The target is a DUF4907 domain-containing protein from Flavobacterium sp. 9R, and the sequence used here may represent just one domain of it.

Target sequence: MIINVLTKNCWQNGQQFLKIKYKNGLPALVFAFFLYACSPKKEYQLETIKVNNGWGYTITLGDKTIIKQTIIPVISKEKSFETEKDALKLGTLVVDKLNHDLSPTITKKDIILLAIKI

The binder is a 117-residue nanobody (VHH), numbered sequentially along its chain rather than by an antibody scheme.

Starting design: EVQLVESGGGLVQPGGSLRLSCAASGGTLSGSSMGWFRQAPGKEREFVAAISTDEDLTAYADSVKGRFTISADNSKNTAYLQMNSLKPEDTAVYYCAKGRLFRLYDWGQGTLVTVSS

The site lies toward the target's C-terminus. It takes in the helical residues K89, T92, L93, D96, K108, K109, I112, L113 and L114, plus the loop residues A115, I116 and I118, making a largely hydrophobic patch with a few charges. Every structure and outcome below comes from computational prediction, and none was measured at the bench.

In the starting model, the binder's S33 in CDR1 hydrogen-bonded to the target backbone at I112 and L113. CDR2 and framework residue F47 covered the target's K108, K109, I112, L113 and I118, while CDR3 reached T92, L93, D96 and L113. Each round mutated the best design so far, which I'll call the reference.

## Round 1: I51V

In the I51V variant, predicted recognition of the target was intact. This CDR2 isoleucine only grazed the target's I112, and valine did the same. Removing one carbon while keeping a branched, hydrophobic side chain apparently mattered little at such a marginal contact. The starting design remained the reference.

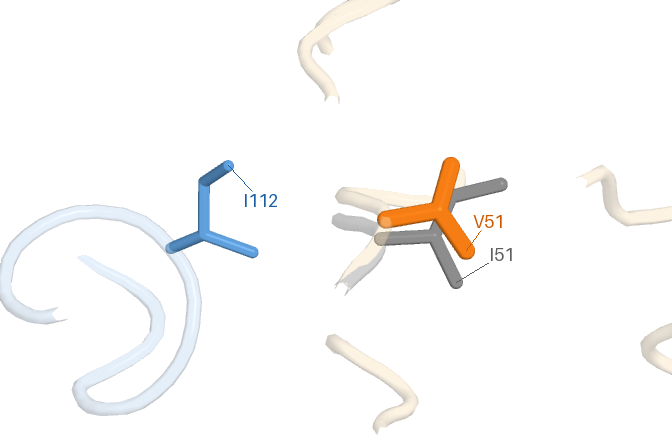
I51V is shown beside the target's I112, with the old side chain in gray, the new one in orange and target residues in blue. Here and below, any dashes link polar atoms that lie close in one sampled model; the text follows the consensus of the predictions, so the two can differ.

## Round 2: S52G/F102D

When introduced into this binder, S52G/F102D impaired predicted binding. In CDR2, glycine brushed the target's I112 much as serine had. In CDR3, F102 had rested against the target's T92, L93 and D96, whereas aspartate found no lasting partner. The binder's L101 picked up the target's K89, but S33 lost its hydrogen bond to the target's L113, and E55 lost touch with the target's I118.

Putting a negative charge near a leucine and another aspartate is a plausible cause, though the added flexibility of glycine could also have contributed. Neither mutation was kept.

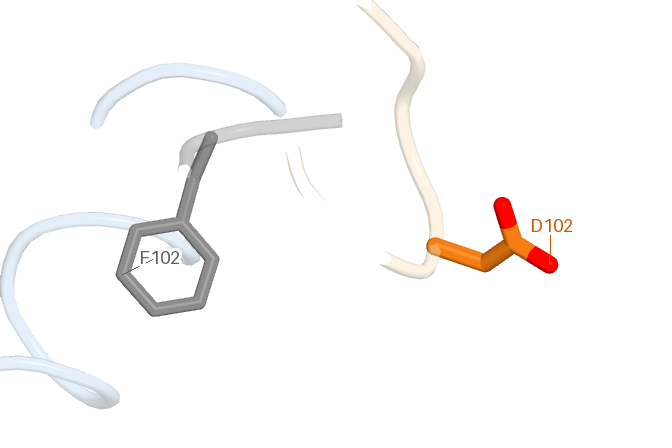
F102D is shown with the old binder laid onto the new pose, and no target residue is close enough to be drawn.

## Round 3: Y105P

The call for Y105P was that predicted binding went down. This CDR3 tyrosine had leaned on the target's L113, and with proline the complex could no longer be placed reliably. Proline removes the aromatic surface and restricts the backbone, and either effect might have unsettled the loop. The tyrosine stayed.

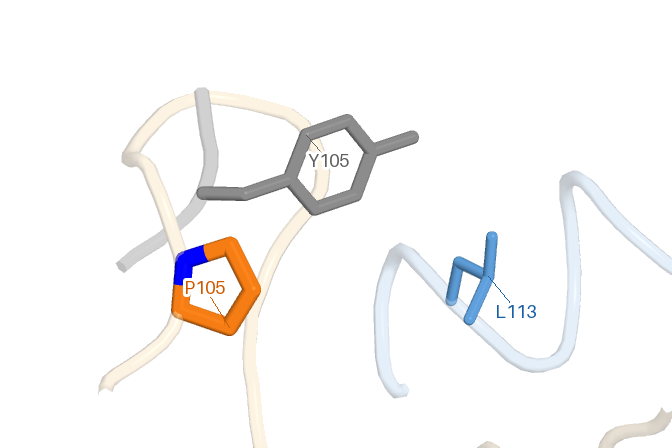
Y105P is shown with the target's L113.

## Round 4: L57I/F102W

Under L57I/F102W, the computed affinity moved sharply downward. The binder's L57, in CDR2, had touched the target's K108, I112 and I118, while F102 covered T92, L93 and D96. The variant gave no trustworthy binding geometry to compare with those contacts.

Both mutations preserve hydrophobicity but alter shape: isoleucine branches closer to the backbone, and tryptophan is bulkier than phenylalanine. Either could have spoiled the fit, and the pair was dropped.

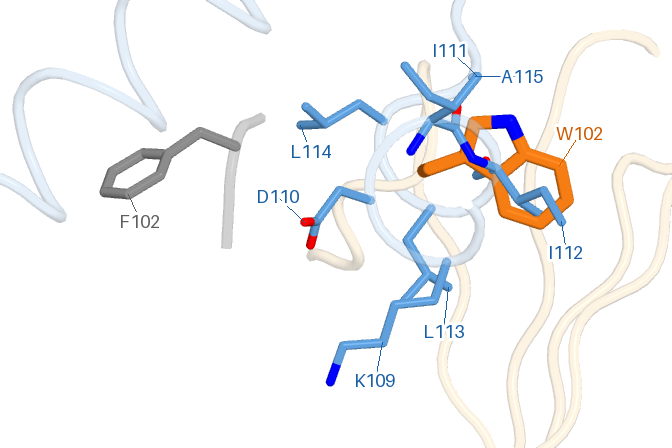
F102W is shown with the variant laid onto the earlier design's pose, alongside target residues K109 through A115.

## Round 5: G99A

Applied to this binder, G99A was predicted to be neutral for binding. Glycine at this CDR3 position just reached the target's L113, and alanine's methyl group made that contact no firmer. The hydrogen bond from the binder's S33 to the L113 backbone disappeared with no evident net cost, suggesting it was dispensable. The reference did not change.

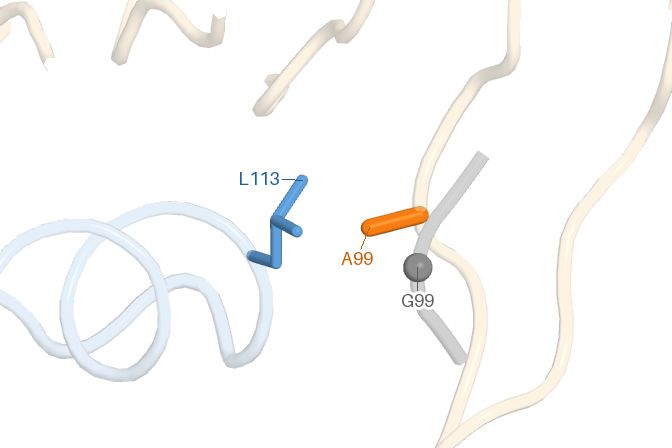
G99A is shown next to the target's L113.

## Round 6: S33T

In the S33T variant, modelled recognition of the target was much poorer. The binder's serine had nestled against the target's I112 and L113 and hydrogen-bonded to their backbone. With threonine, no dependable complex emerged.

Threonine keeps the hydroxyl but adds a methyl group beside it. My reading is that the space was too tight for a branch, or that the branch turned the hydroxyl away from its partners. Serine was retained.

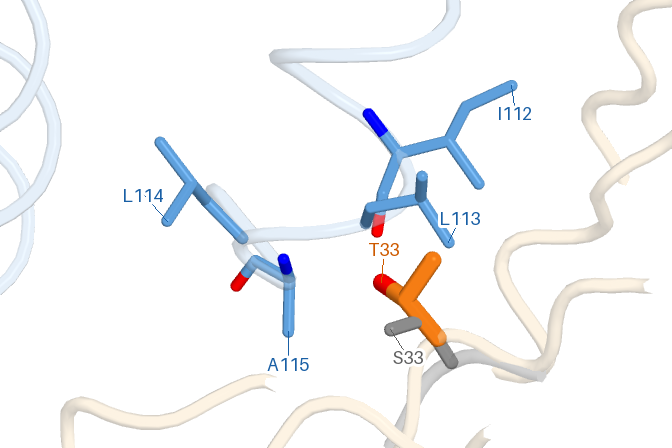
S33T is shown with the variant laid onto the earlier design's pose, near the target's I112, L113, L114 and A115.

## Round 7: S33D

Introducing S33D severely impaired predicted binding. Serine's close contacts with the target's I112 and L113 again gave way to an uncertain placement of the binder. Aspartate is larger, and its carboxylate cannot donate a hydrogen bond to a backbone carbonyl. It would also be costly to bury among hydrophobic side chains. Together with threonine, this pointed to a cramped spot suited to a small, uncharged residue, so S33 stayed.

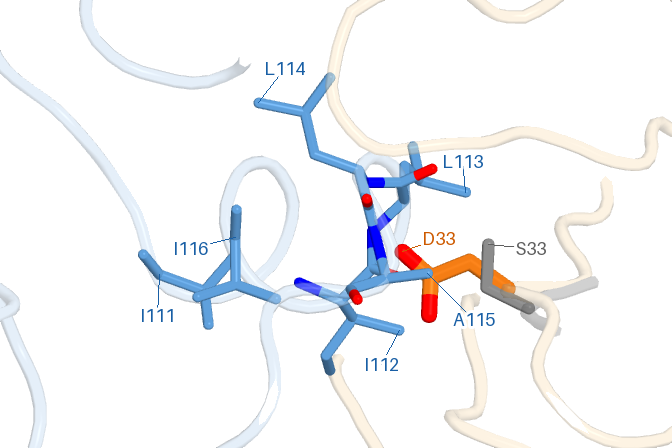
S33D is shown with the variant laid onto the earlier design's pose, beside target residues I111 through I116.

## Round 8: G99P

For G99P, the call was that predicted binding went up. Where glycine had merely skimmed the target's L113, the proline ring sat firmly against it. The binder's S33 gave up its hydrogen bond to that residue, and Y105 eased away from it, yet the balance was favorable.

Proline probably supplied compact hydrophobic surface that alanine was too small to offer, and it may also have stiffened CDR3 in a useful shape. The G99P design became the reference.

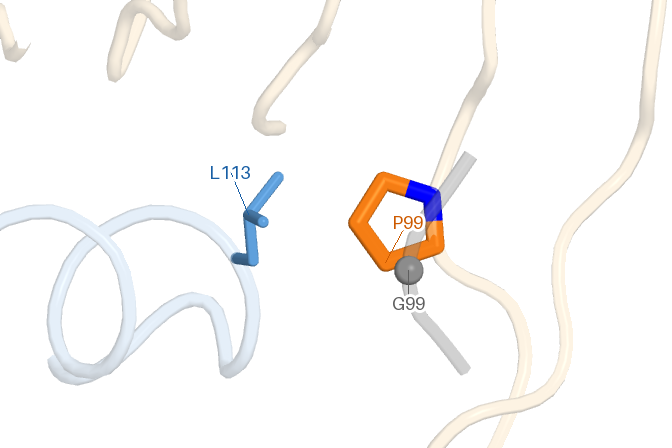
G99P is shown with the target's L113.

## Round 9: S52L/Y105H

With S52L/Y105H, the modelled affinity moved steeply downward. Leucine at binder position 52 traded serine's faint contact with the target's I112 for a firmer one with A115. Histidine at 105 lost the light touch that tyrosine still had on the target's L113, and the binder's L101 gained the target's K89.

The new contacts evidently did not compensate. Leucine may have crowded CDR2, or tyrosine may have been supporting CDR3, but this pair could not separate those possibilities. Both mutations were discarded.

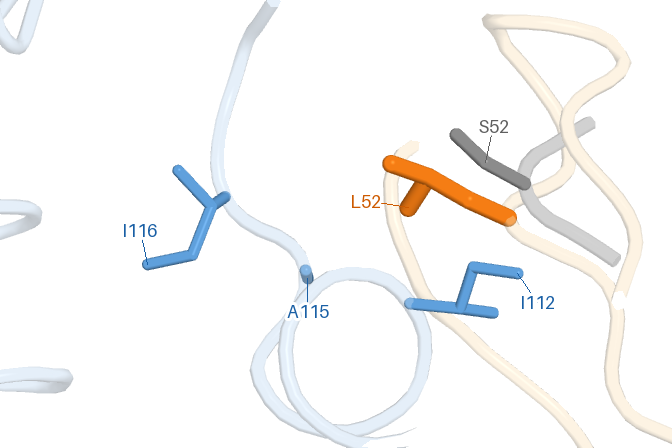
S52L is shown with the target's I112, A115 and I116.

## Round 10: A50S/I51P

A50S/I51P was predicted to be highly detrimental to binding. In CDR2, A50 had fitted against the target's I112 and L113, with I51 at the fringe of I112. The variant had no convincing docked arrangement.

Serine would bring a hydroxyl into a greasy contact, while proline could distort the strand leading into the loop. Either is a reasonable suspect, and the reference stayed as it was.

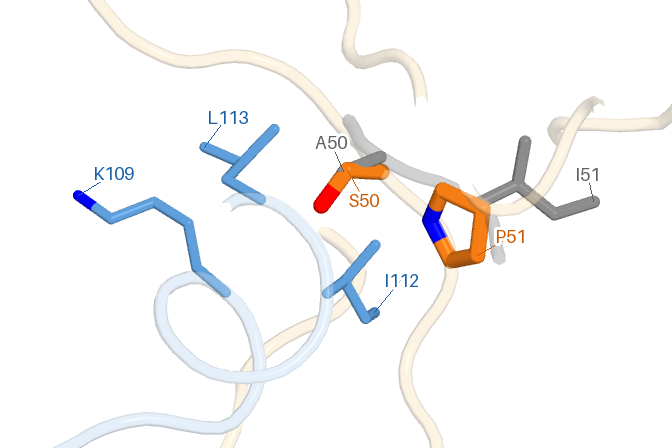
A50S/I51P is shown with the variant laid onto the earlier design's pose, near the target's K109, I112 and L113.

## Round 11: E55V/F102V

In the E55V/F102V variant, predicted recognition of the target was better. Valine at CDR2 position 55 kept glutamate's contact with the target's I118, now without a charge beside that hydrophobic residue. In the reference, F102 lay against the target's T92, L93 and L114, and valine held those while also reaching K89. The binder's S33 gained the target's A115, and Y105 settled back onto L113.

A smaller side chain at 102 may have let the surfaces close together, and valine at 55 looks like a better chemical match. The credit belongs to the pair, and both mutations were carried forward.

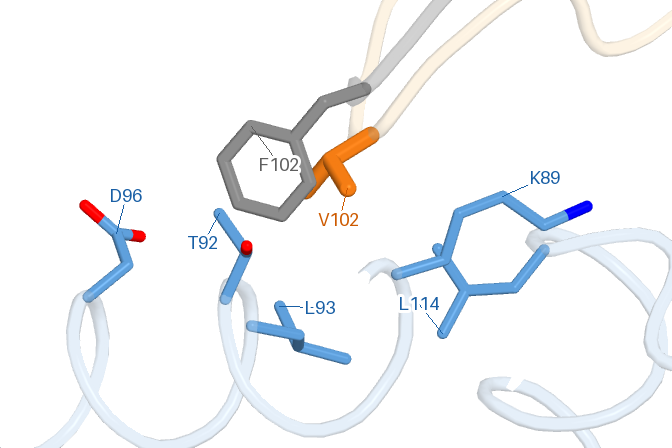
F102V is shown with the target's K89, T92, L93, D96 and L114.

## Round 12: S52N/L101G

When added to the reference, S52N/L101G improved predicted binding. The binder's S52 had by now been resting on the target's I112, and asparagine replaced this with light contacts spread over I112, I116 and I118. In CDR3, L101 had no consistent partner, whereas glycine came just within reach of the target's L114.

These faint contacts do not explain the gain well. Removing an unengaged leucine may have helped CDR3 settle, but neither mutation was tested alone. The double variant became the reference.

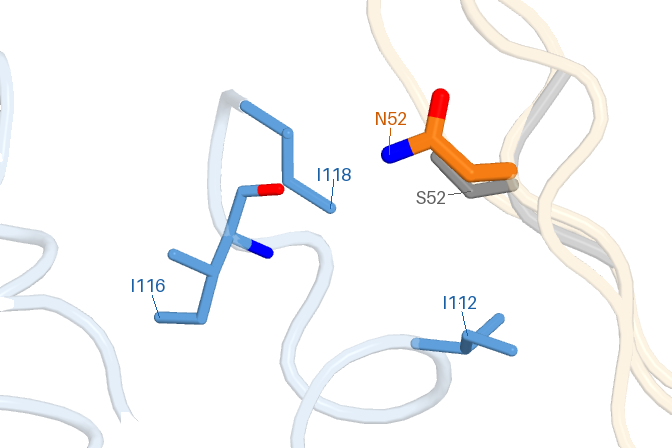
S52N is shown with the target's I112, I116 and I118.

## Round 13: G31S/R103L

The call for G31S/R103L was that predicted binding stayed flat. In CDR1, serine added a glancing contact with the target's A115 where glycine had none. In CDR3, leucine exchanged R103's salt bridge to the target's D96 for a hydrophobic contact with L93. The binder's N52 also drew closer to the target's I112.

The salt bridge therefore seemed replaceable in this setting, perhaps because the new contacts offset its loss. The pair was not adopted.

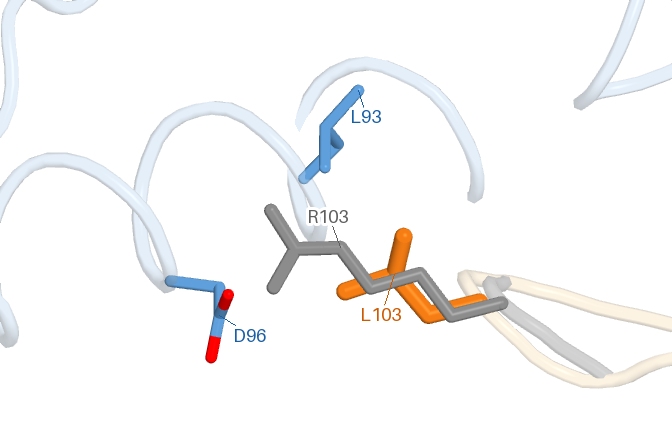
R103L is shown with the target's L93 and D96.

## Round 14: G31S/T53S

Under G31S/T53S, the expected affinity did not move appreciably. The binder's S31 again brushed the target's A115, and N52 again firmed up against I112. Neither threonine nor serine at CDR2 position 53 engaged the target consistently. These looked like tolerated changes at the rim of the interface, and the reference was unchanged.

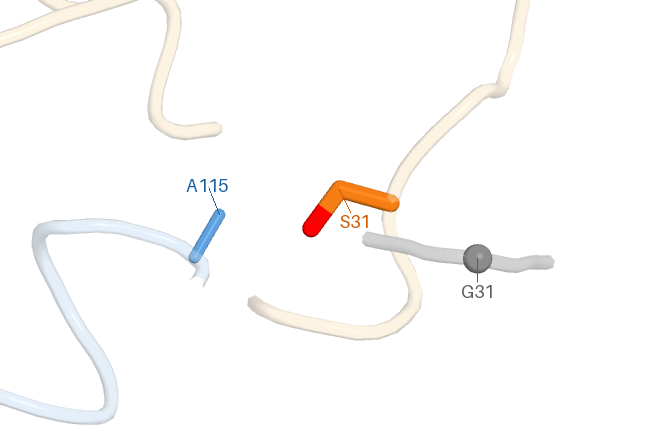
G31S is shown beside the target's A115.

## Round 15: P99L

Applied to the reference, P99L was predicted to be strongly detrimental. Leucine kept proline's contact with the target's L113 and extended to L114, but the binder's V102 lost its own hold on L114.

The longer side chain may have displaced that neighbor while giving up proline's backbone constraint. Taken with glycine and alanine, this suggested that position 99 rewarded a compact, rigid shape more than hydrophobic bulk. Proline stayed.

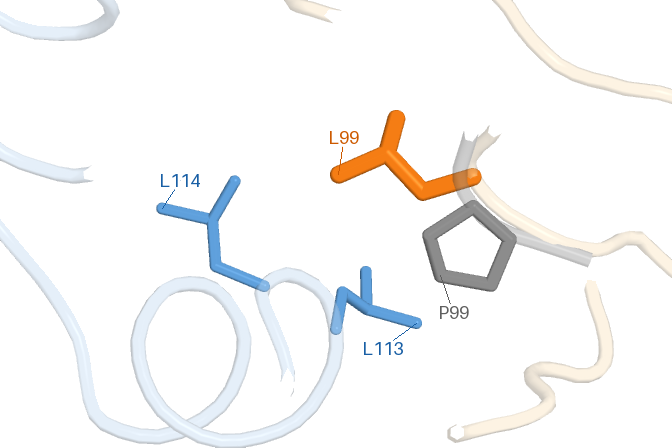
P99L is shown with the old binder laid onto the new pose, next to the target's L113 and L114.

## Round 16: I51W

In the I51W variant, computed recognition of the target was poorer. Tryptophan only skimmed the target's I112, just as isoleucine had, so the contacts offer no explanation. Position 51 commonly points into a nanobody's own core, where valine might fit but a large ring could disturb CDR2. The mutation was not kept.

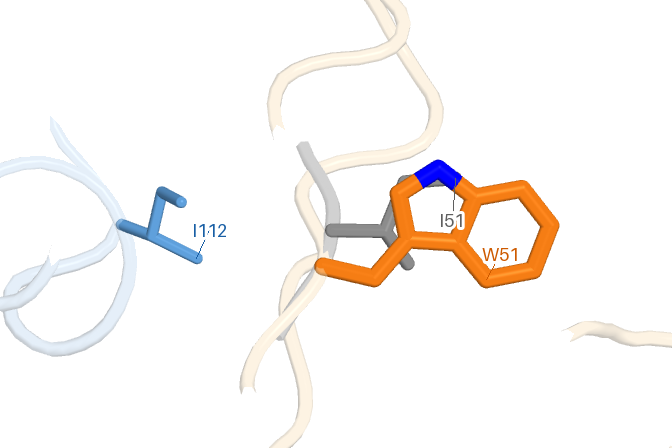
I51W is shown with the target's I112.

## Round 17: S33A/Y105K

Introducing S33A/Y105K greatly impaired predicted binding. The binder's S33 had hydrogen-bonded to the target's I112 backbone and touched I112 and A115. Alanine lay against I112 and L113 but could not make that bond. Lysine at binder position 105 lost tyrosine's slight contact with the target's L113, and V102 came away from the target's L93.

The missing hydroxyl is an attractive explanation, but every variant that replaced Y105 also fared worse, so the blame cannot be assigned. Both mutations were dropped.

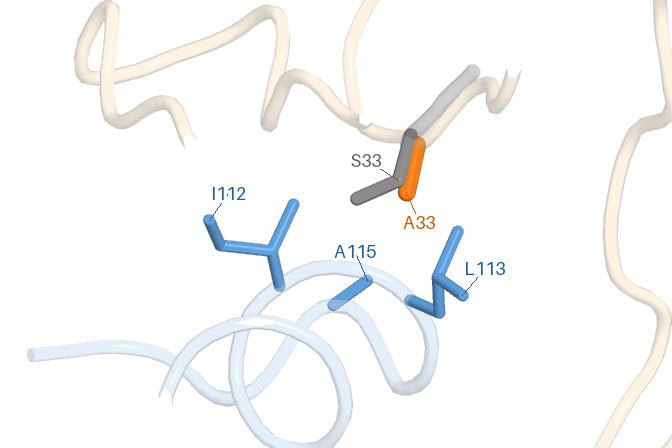
S33A is shown with the old binder laid onto the new pose, near the target's I112, L113 and A115.

## The final design

The best design overall came from round 12 and carried S52N/E55V/G99P/L101G/F102V. It was predicted to bind far better than the starting design, with a confidently modelled interface.

Final sequence: EVQLVESGGGLVQPGGSLRLSCAASGGTLSGSSMGWFRQAPGKEREFVAAINTDVDLTAYADSVKGRFTISADNSKNTAYLQMNSLKPEDTAVYYCAKPRGVRLYDWGQGTLVTVSS

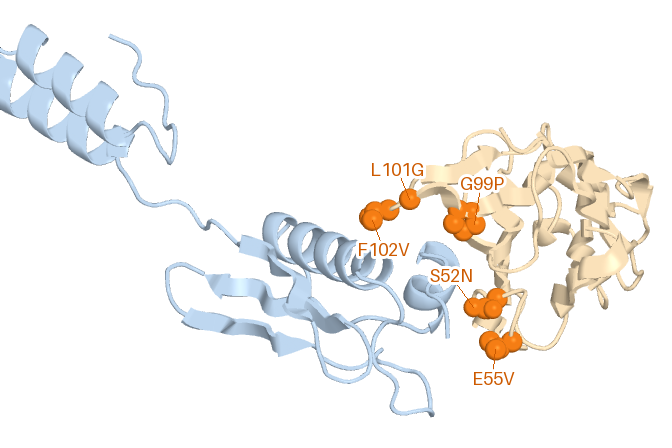
The whole final complex is shown with the target in pale blue, the binder in pale orange and the side chains that differ from the start as orange spheres.

## What this target wants

The predictions favor a close, hydrophobic fit around the target's I112 and L113. The binder's A50 met both, F37, F47 and a compact, rigid P99 met L113, and S33 supplied a small hydroxyl for the I112 backbone. Alongside, the binder's F47, L57 and A59 covered the target's K108 and K109, and the T58 backbone hydrogen-bonded to K108, although these positions were scarcely probed.

Toward the edges, the models favor small hydrophobic side chains, as the pairing of V55 against the target's I118 with V102 against K89, T92, L93 and L114. They also favor N52 together with G101. The binder's R103 formed a salt bridge with the target's D96, but leucine was tolerated there alongside G31S.

The predictions argue against branching or charge at binder position 33, leucine at 99, tryptophan at 51 and proline at 105. Aspartate or tryptophan at 102, and other replacements of Y105, are also suspect, though they were only tried in pairs. Throughout, a well-fitting side chain tended to be favored over one that simply reached more of the target.